A nanobody against a nucleotidyltransferase domain

A tryptophan in a loop, with its broad aromatic ring and single hydrogen-bond donor, is the most distinctive residue of this site on a nucleotidyltransferase domain-containing protein from an Anaerolineae bacterium. The structures and binding outcomes described here are all computed, with no measured affinities behind them.

Target sequence: MTDSVRDHLGIDDLIKDKREAIIQLAAQYGASNVRVFGSVARGDANESSDIDLLIDQDWSRLSGWGGMALVVALEELLGRKVDVATVEELKPHIQKQALKEAVRL

Starting nanobody: QVQLVESGGSLVQPGGSLRLSCAASGRTFSVLLFGWFRQAPGKEREFVAAITASSGTTNYADSAKGRFTLSRDNTKNTVYLQMNSLKPDDTAVYYCAALVRYKVGGLPVLEIYWGQGTQVTVSS

Folding the sequences together gives this model.
């Protein structure tokens, strides 16, 4: 009748063996220092959770198209919604928490 | 394969408006991202705006912000660029781009397609 929702999911559950693929894909778009934050990093995600990634960007290599194409390609790779941000793009009250919990891939 | 066809380019006066459209067609595909680029004579092709098909998230170049608006119709695989307050500096060939997913032998393939361009001329 009703299936339980799997929860307390972390990086090993949702990113699995795709760490290197994520890093290589990010590098194609000038992104480095790829980290996971949010529920996946804390180990409290569920099967419907987004994957939140934090990156450093080389602004000389990134366009509006390139940034969006990276997100779309990551979503294809990971099979779920992916949010990608730099620290500067996060609101100040979120930055401290995100940096504290971030896990480098 | 997938083809992109732009339309709507025209000659307009400064301050005028135009609506460009770009339709994607082909066998068994999904558009993941639409974009508009432009190329003025003697200049490099430059990004104008892009929109994701799934969430409708947009990004605009500084030169387009406040004047241009993207929208999409996923059922027709079509993107629209509403251009208002046009200036002579907006004169260019406008190109549609799409990041497309389709399958080859059951495996997903991501590929970028470009249209042939539509001329926009803003002149008094």

Numbering runs sequentially along each chain rather than following an antibody scheme. The target's Trp65 starts out surrounded by the binder's Leu33, Phe37, Phe47, Ala97, Leu99 and Ile112. A helix continues the site through the target's Met68, Ala69, Val72, Ala73 and Glu76, the last forming a salt bridge with the binder's Arg101. Every edit is made to the binder, and each variant is compared with the working design, the best one so far.

If G35W and L110I are applied to the binder, predicted binding goes down. Gly35 in CDR1 lies at the edge of the target's Trp65, and Leu110 in CDR3 rests against its Ala73 and Glu76. The variant yields no reliable model of the complex, so its contacts cannot be read. Tryptophan may be too large for a glycine's place, but the two edits cannot be separated.

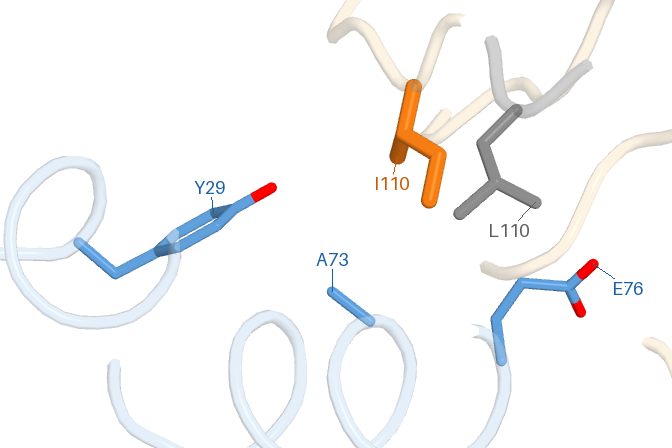
The L110I edit near target Tyr29, Ala73 and Glu76, with the old side chain gray, the new one orange and target residues blue. In every panel, a dashed line is a polar contact in that particular model; the text goes by what most predictions agree on, which may be fewer bonds.

Should the binder carry T52L and I112W, its predicted affinity holds steady. In CDR2, Leu52 settles against the target's Met68, which threonine only grazed, but the binder's Ala50 loses that contact. In CDR3, Trp112 keeps isoleucine's contact with Trp65 and also reaches the target's Tyr29. The added bulk brings no net gain, and neither edit is kept.

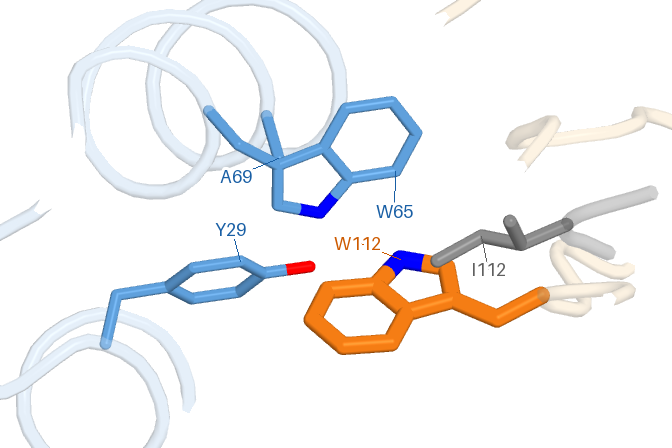
The I112W edit with target Tyr29, Trp65 and Ala69.

When it comes to R101H, modelled binding stays where it was. Histidine at this CDR3 position still lies against the target's Glu76, with a hydrogen bond replacing arginine's salt bridge, and the binder's Pro108 meets the target's Leu77. The salt bridge from this position therefore seems dispensable. The working design is unchanged.

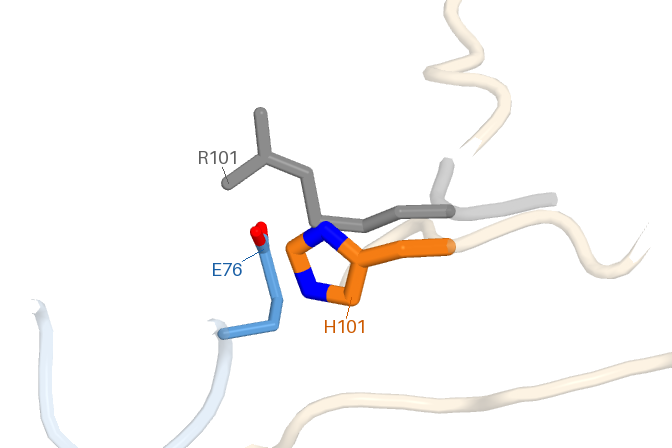
The R101H edit beside target Glu76, with the old binder laid onto the new pose.

Once F34W and L110F are made, the binder is expected to grip the target more tightly than the working design does. Trp34 in CDR1 remains as marginal to the target's Trp65 as phenylalanine was, and Phe110 covers the same Ala73 and Glu76 as leucine. Larger rings might fill space better, but the contacts do not explain the gain. Both edits are carried forward.

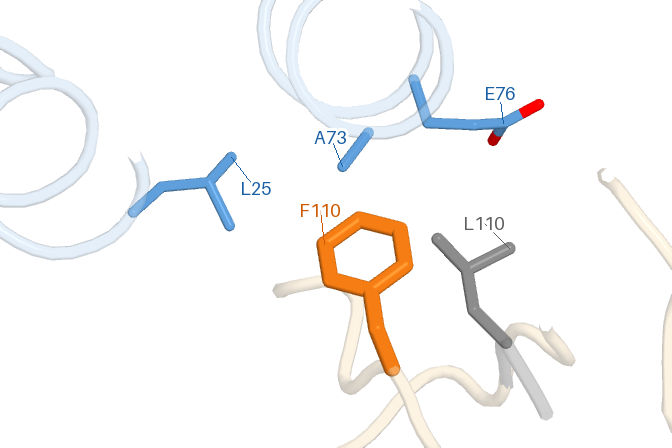
The L110F edit with target Leu25, Ala73 and Glu76.

Predicted binding after L99I is worse than that of the working design. Either side chain at this CDR3 position touches the target's Trp65 and Ala69, but the binder's Ile112 now loses Trp65. Isoleucine branches closer to the backbone than leucine, which may disturb the fit around the ring. Leu99 stays.

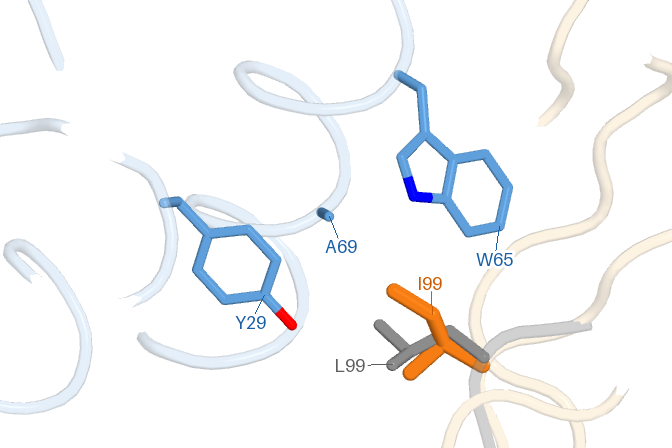
The L99I edit with target Tyr29, Trp65 and Ala69.

If S30K is applied, computed binding goes up. Ser30 in CDR1 has no lasting contact with the target, whereas lysine lies along its Glu76 and forms a salt bridge. A long, positively charged side chain plausibly suits this position because it can reach the carboxylate. Lys30 joins the working design.

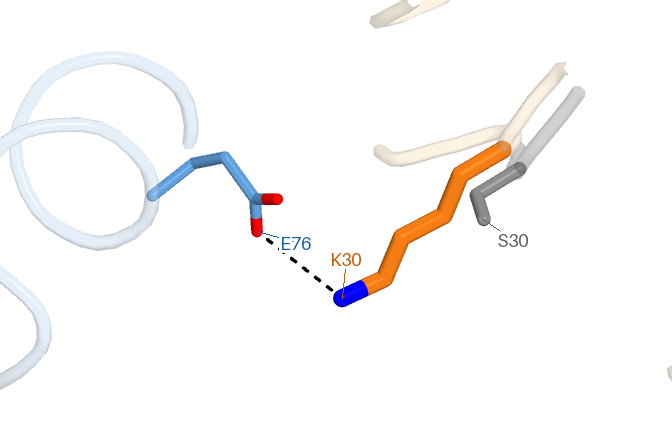
The S30K edit beside target Glu76.

Should the binder carry L32P and R101S, its predicted affinity falls. Pro32 in CDR1 keeps leucine's contact with the target's Val72 but not with Glu76, while Ser101 gives up the salt bridge and hardly reaches that glutamate. The binder's Lys30 also lies less closely against it. New contacts from Pro108 to the target's Glu76 and Leu77 apparently do not compensate, and the pair is dropped.

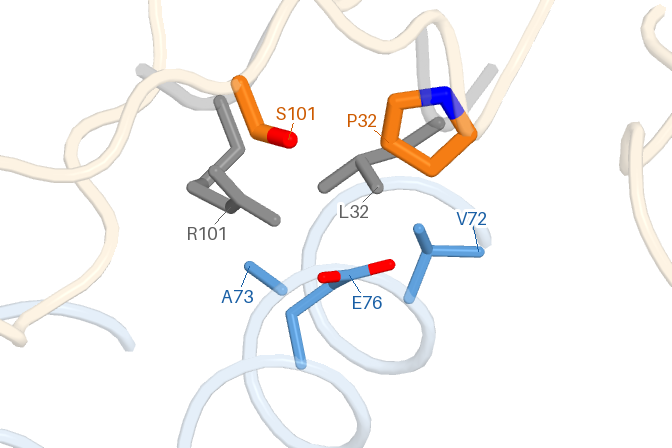
The L32P and R101S edits with target Val72, Ala73 and Glu76.

With R101V and I112D, modelled binding gets better. Val101 stays against the target's Glu76 without a salt bridge, perhaps affordable because Lys30 supplies one. Asp112 keeps isoleucine's contact with Trp65 and adds a hydrogen bond, for which a carboxylate and an indole NH are natural partners. Nearby, the binder's Ala50 gains Trp65 as Phe47 loses it. Both edits are kept, their separate contributions unknown.

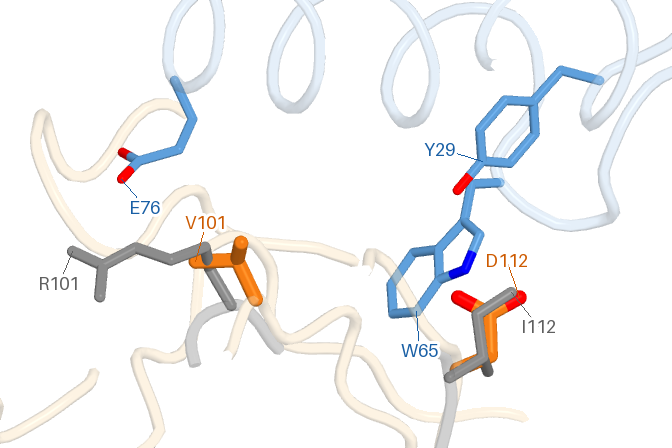
The I112D and R101V edits with target Tyr29, Trp65 and Glu76.

Once G35N and L99H are made, the binder is expected to hold the target far more loosely than the working design does. Asn35 presses against the target's Trp65, which glycine only skirted, and His99 adds Tyr29 to leucine's contacts with Trp65 and Ala69. Asp112, however, loses its hydrogen bond. Two new polar groups may be poorly accommodated around the ring, and neither is kept.

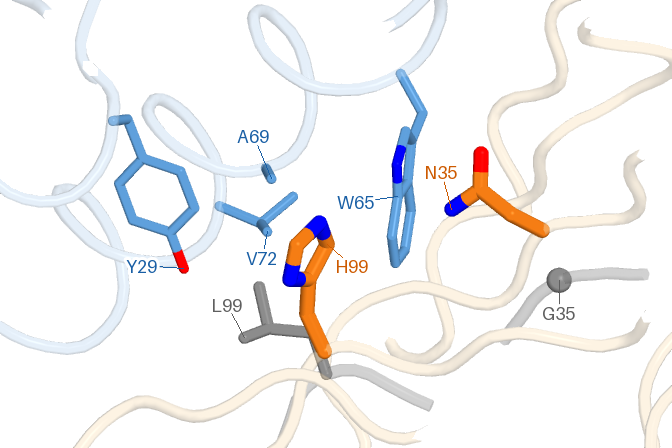
The L99H and G35N edits with target Tyr29, Trp65, Ala69 and Val72.

Predicted binding after T52V and A53L is better than that of the working design. Val52, like threonine, only brushes the target's Met68 and Val72, and CDR2 position 53 makes no stable contact before or after. The binder's Phe47 does gain Met68, so the effect may be indirect, but the edited residues' own contacts do not account for it. Both edits are carried forward.

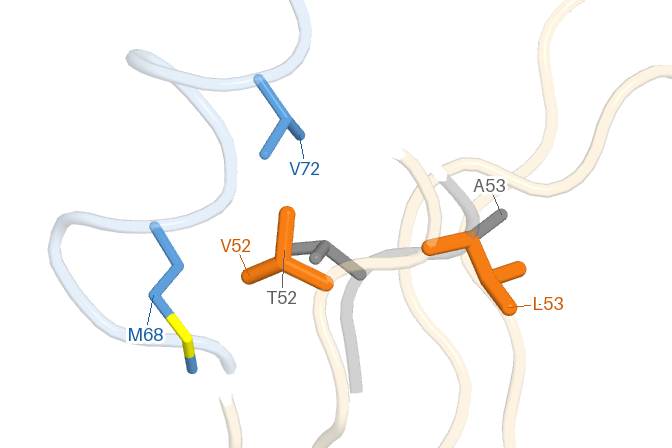
The T52V and A53L edits near target Met68 and Val72.

If L33F and F110T are applied, computed binding goes down. Phe33 in CDR1 adds the target's Ala69 to leucine's contacts with Trp65, Met68 and Val72. In the working design, Phe110 now covers the target's Leu25, Ala73 and Glu76 and has a backbone hydrogen bond to Gln28. Threonine keeps that bond and adds others to Gln28 and Tyr29, but gives up the covering contacts, while Phe47 and Asn59 let go of the target's Met68. Lost nonpolar contact may outweigh the new bonds, and the pair is dropped.

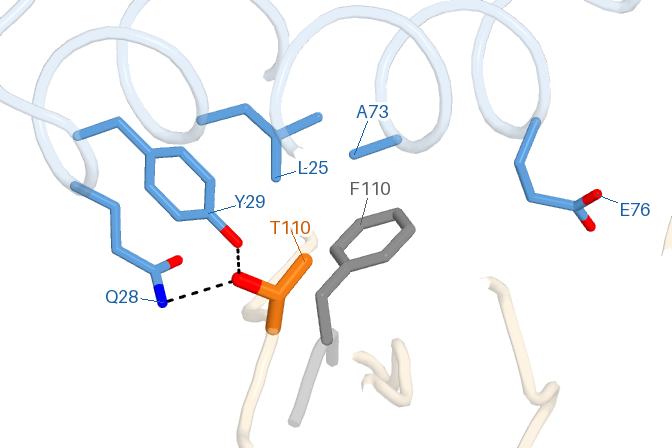
The F110T edit with target Leu25, Gln28, Tyr29, Ala73 and Glu76.

Should the binder carry L33Y and G35I, its predicted affinity falls sharply. Tyr33 touches the target's Ala69 and Val72 but loses leucine's hold on Trp65 and Met68. Ile35 meets Trp65 more fully than glycine, while the binder's Ala97 loses it and Phe47 and Asn59 shift to it from Met68. The extra bulk seems to rearrange the pocket, and neither edit is kept.

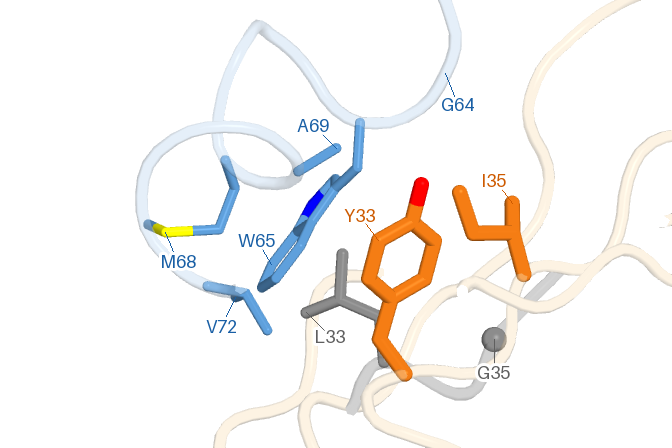
The L33Y and G35I edits with target Gly64, Trp65, Met68, Ala69 and Val72.

When it comes to K30Y and D112L, modelled binding gets much worse. Tyr30 scarcely reaches the target's Glu76 and has no charge for a salt bridge. Leu112 lies against Trp65 but cannot accept aspartate's hydrogen bond. Two polar links vanish together, a likely reason for the drop, and the working design stands.

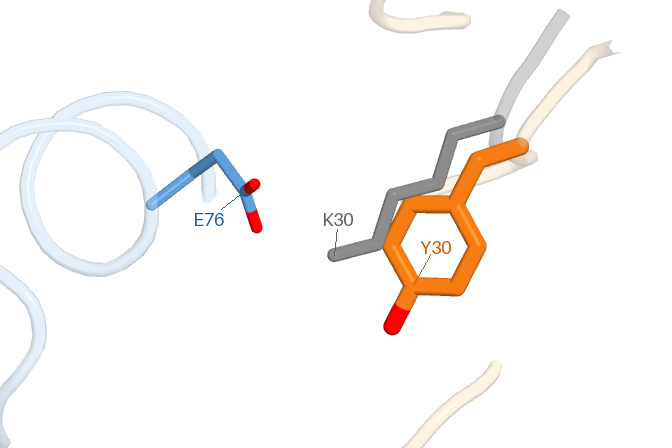
The K30Y edit beside target Glu76.

Once L33G and D112E are made, the binder is expected to grip far more loosely than the working design does. Glycine removes the side chain that spanned the target's Trp65, Met68 and Val72. Glu112, one carbon longer than aspartate, touches Tyr29 and Trp65 but hydrogen-bonds to the target's Ser63 instead of the tryptophan. Either the cavity or the redirected bond could be costly, and both edits are discarded.

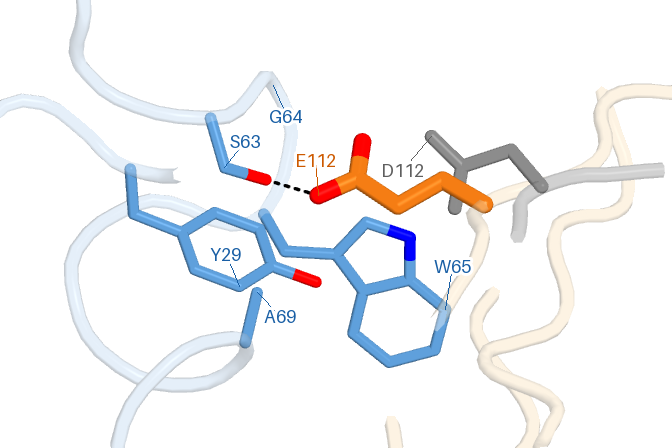
The D112E edit with target Tyr29, Ser63, Gly64, Trp65 and Ala69.

Predicted binding after T28S and F110L is on par with that of the working design. CDR1 position 28 has no regular target contact in either form. Leu110 retains the target's Leu25 and Ala73 and the backbone bond to Gln28, exchanging Glu76 for Tyr29. An aromatic ring thus seems unnecessary here, although the working design keeps Thr28 and Phe110.

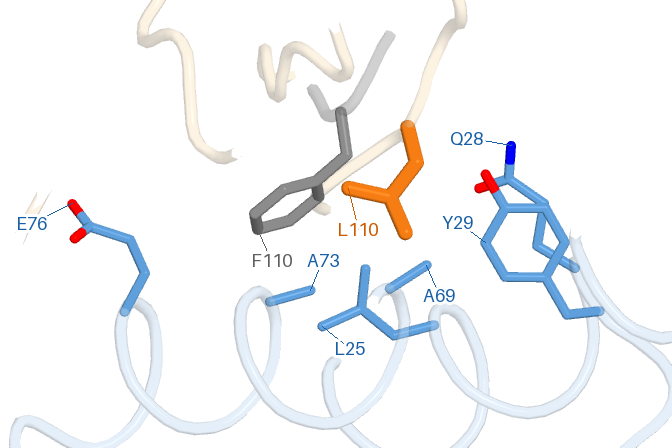
The F110L edit with target Leu25, Gln28, Tyr29, Ala69, Ala73 and Glu76.

If G35S and A98I are applied, computed binding goes down steeply. Unlike glycine, Ser35 sits against the target's Trp65 and hydrogen-bonds to it, while Asp112 loses its own bond, possibly through competition for the ring's one donor. Ile98 in CDR3 remains as peripheral to Trp65 as alanine, so any cost from it is not visible in its contacts. Neither edit is kept.

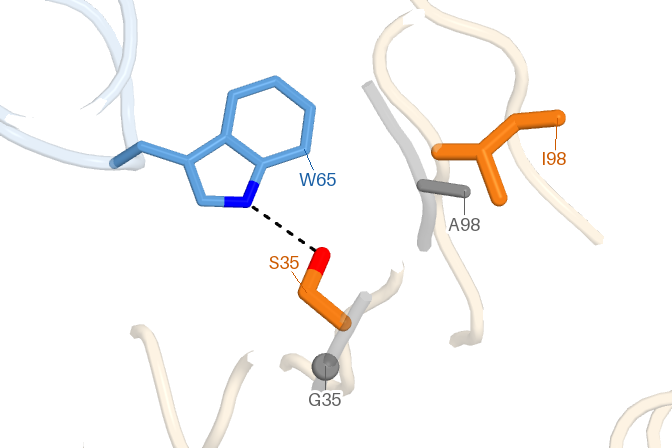
The G35S and A98I edits beside target Trp65.

Should the binder carry L32K and G35V, its predicted affinity falls a long way. Lys32 keeps leucine's contact with the target's Val72 and forms a salt bridge to Glu76, but Lys30 loses its hold there, so one bridge merely replaces another. Val35 adds contact with Trp65 as the binder's Ala50 loses it. Both edits appear to displace existing partners, and both are dropped.

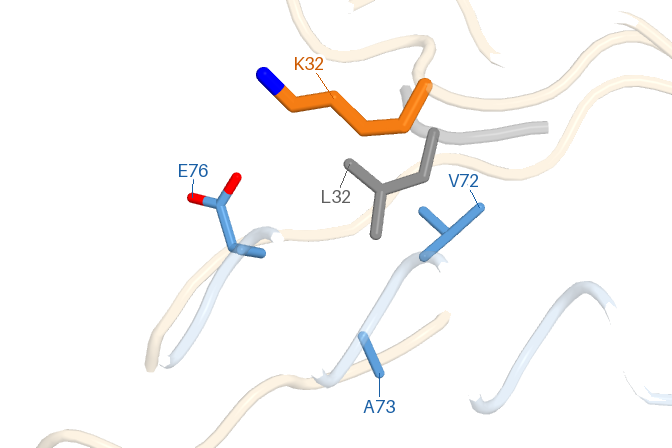
The L32K edit with target Val72, Ala73 and Glu76.

With G35N alone, modelled binding gets worse. Asparagine again meets the target's Trp65 more closely than glycine, and the surrounding contacts shuffle: Ala50 loses Trp65, Phe47 loses Met68, and Leu33 moves from Val72 to Ala69. This isolates a cost at position 35 and suggests that the ring needs the room glycine leaves. The larger fall when L99H accompanied it hints at a further cost from histidine. Gly35 stays.

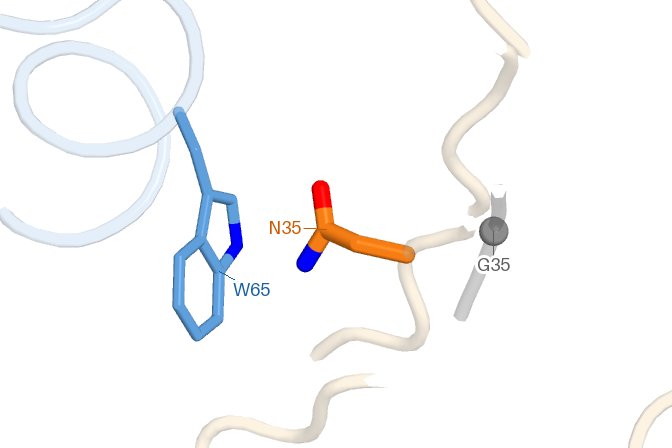
The G35N edit beside target Trp65.

Once L32W and N59V are made, the binder is expected to hold the target far more loosely than the working design does. Trp32 loses leucine's contacts with the target's Val72 and Glu76, perhaps because it is too large to fit, while Val59 in CDR2 touches Met68 just as asparagine did. Lys30 lies less closely against Glu76, and Phe110 loses its backbone bond to Gln28. The pair is not kept.

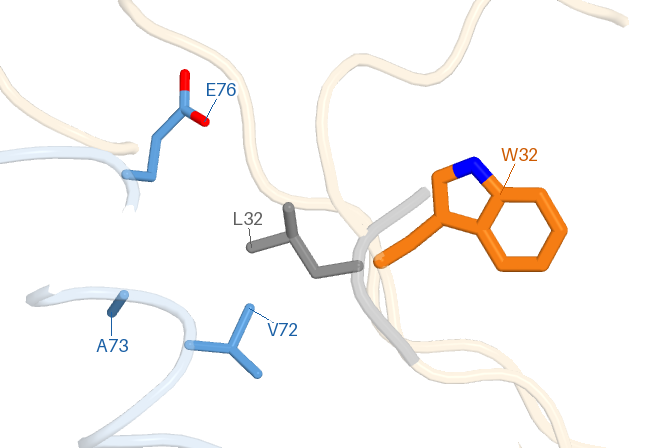
The L32W edit with target Val72, Ala73 and Glu76.

The best design overall carries S30K, F34W, T52V, A53L, R101V, L110F and I112D. It is predicted to bind far better than the starting nanobody, and its interface is modelled with confidence.

Final sequence: QVQLVESGGSLVQPGGSLRLSCAASGRTFKVLLWGWFRQAPGKEREFVAAIVLSSGTTNYADSAKGRFTLSRDNTKNTVYLQMNSLKPDDTAVYYCAALVVYKVGGLPVFEDYWGQGTQVTVSS

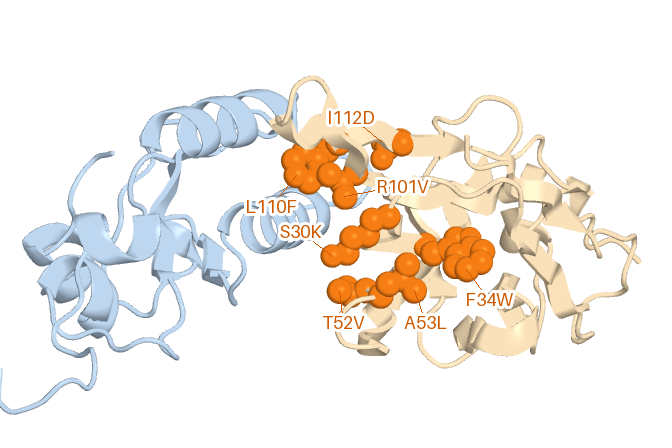
The whole final complex, with the target pale blue, the binder pale orange and side chains that differ from the start as orange spheres.

The predictions favor a binder that encloses the target's Trp65 without crowding it. Leu33, Phe37, Ala50, Ala97 and Leu99 provide nonpolar walls, Gly35 leaves room, and the short carboxylate of Asp112 accepts a hydrogen bond. Along the helix, Phe47 and Asn59 meet the target's Met68, and leucines at 32 and 33 cover Val72. The target's Glu76 favors a positive charge from Lys30, with Val101 alongside. Position 110 suits a sizeable hydrophobic residue, phenylalanine or leucine, over the target's Leu25 and Ala73.

The main thing to avoid is a side chain at position 35, since every variant with one is predicted to bind worse, even when it adds contact. Isoleucine at 99 is also disfavored. On the less certain evidence of paired edits, so are replacing Leu32 or Leu33, placing a polar residue at 99 or 110, and giving up the polar links made by Lys30 and Asp112.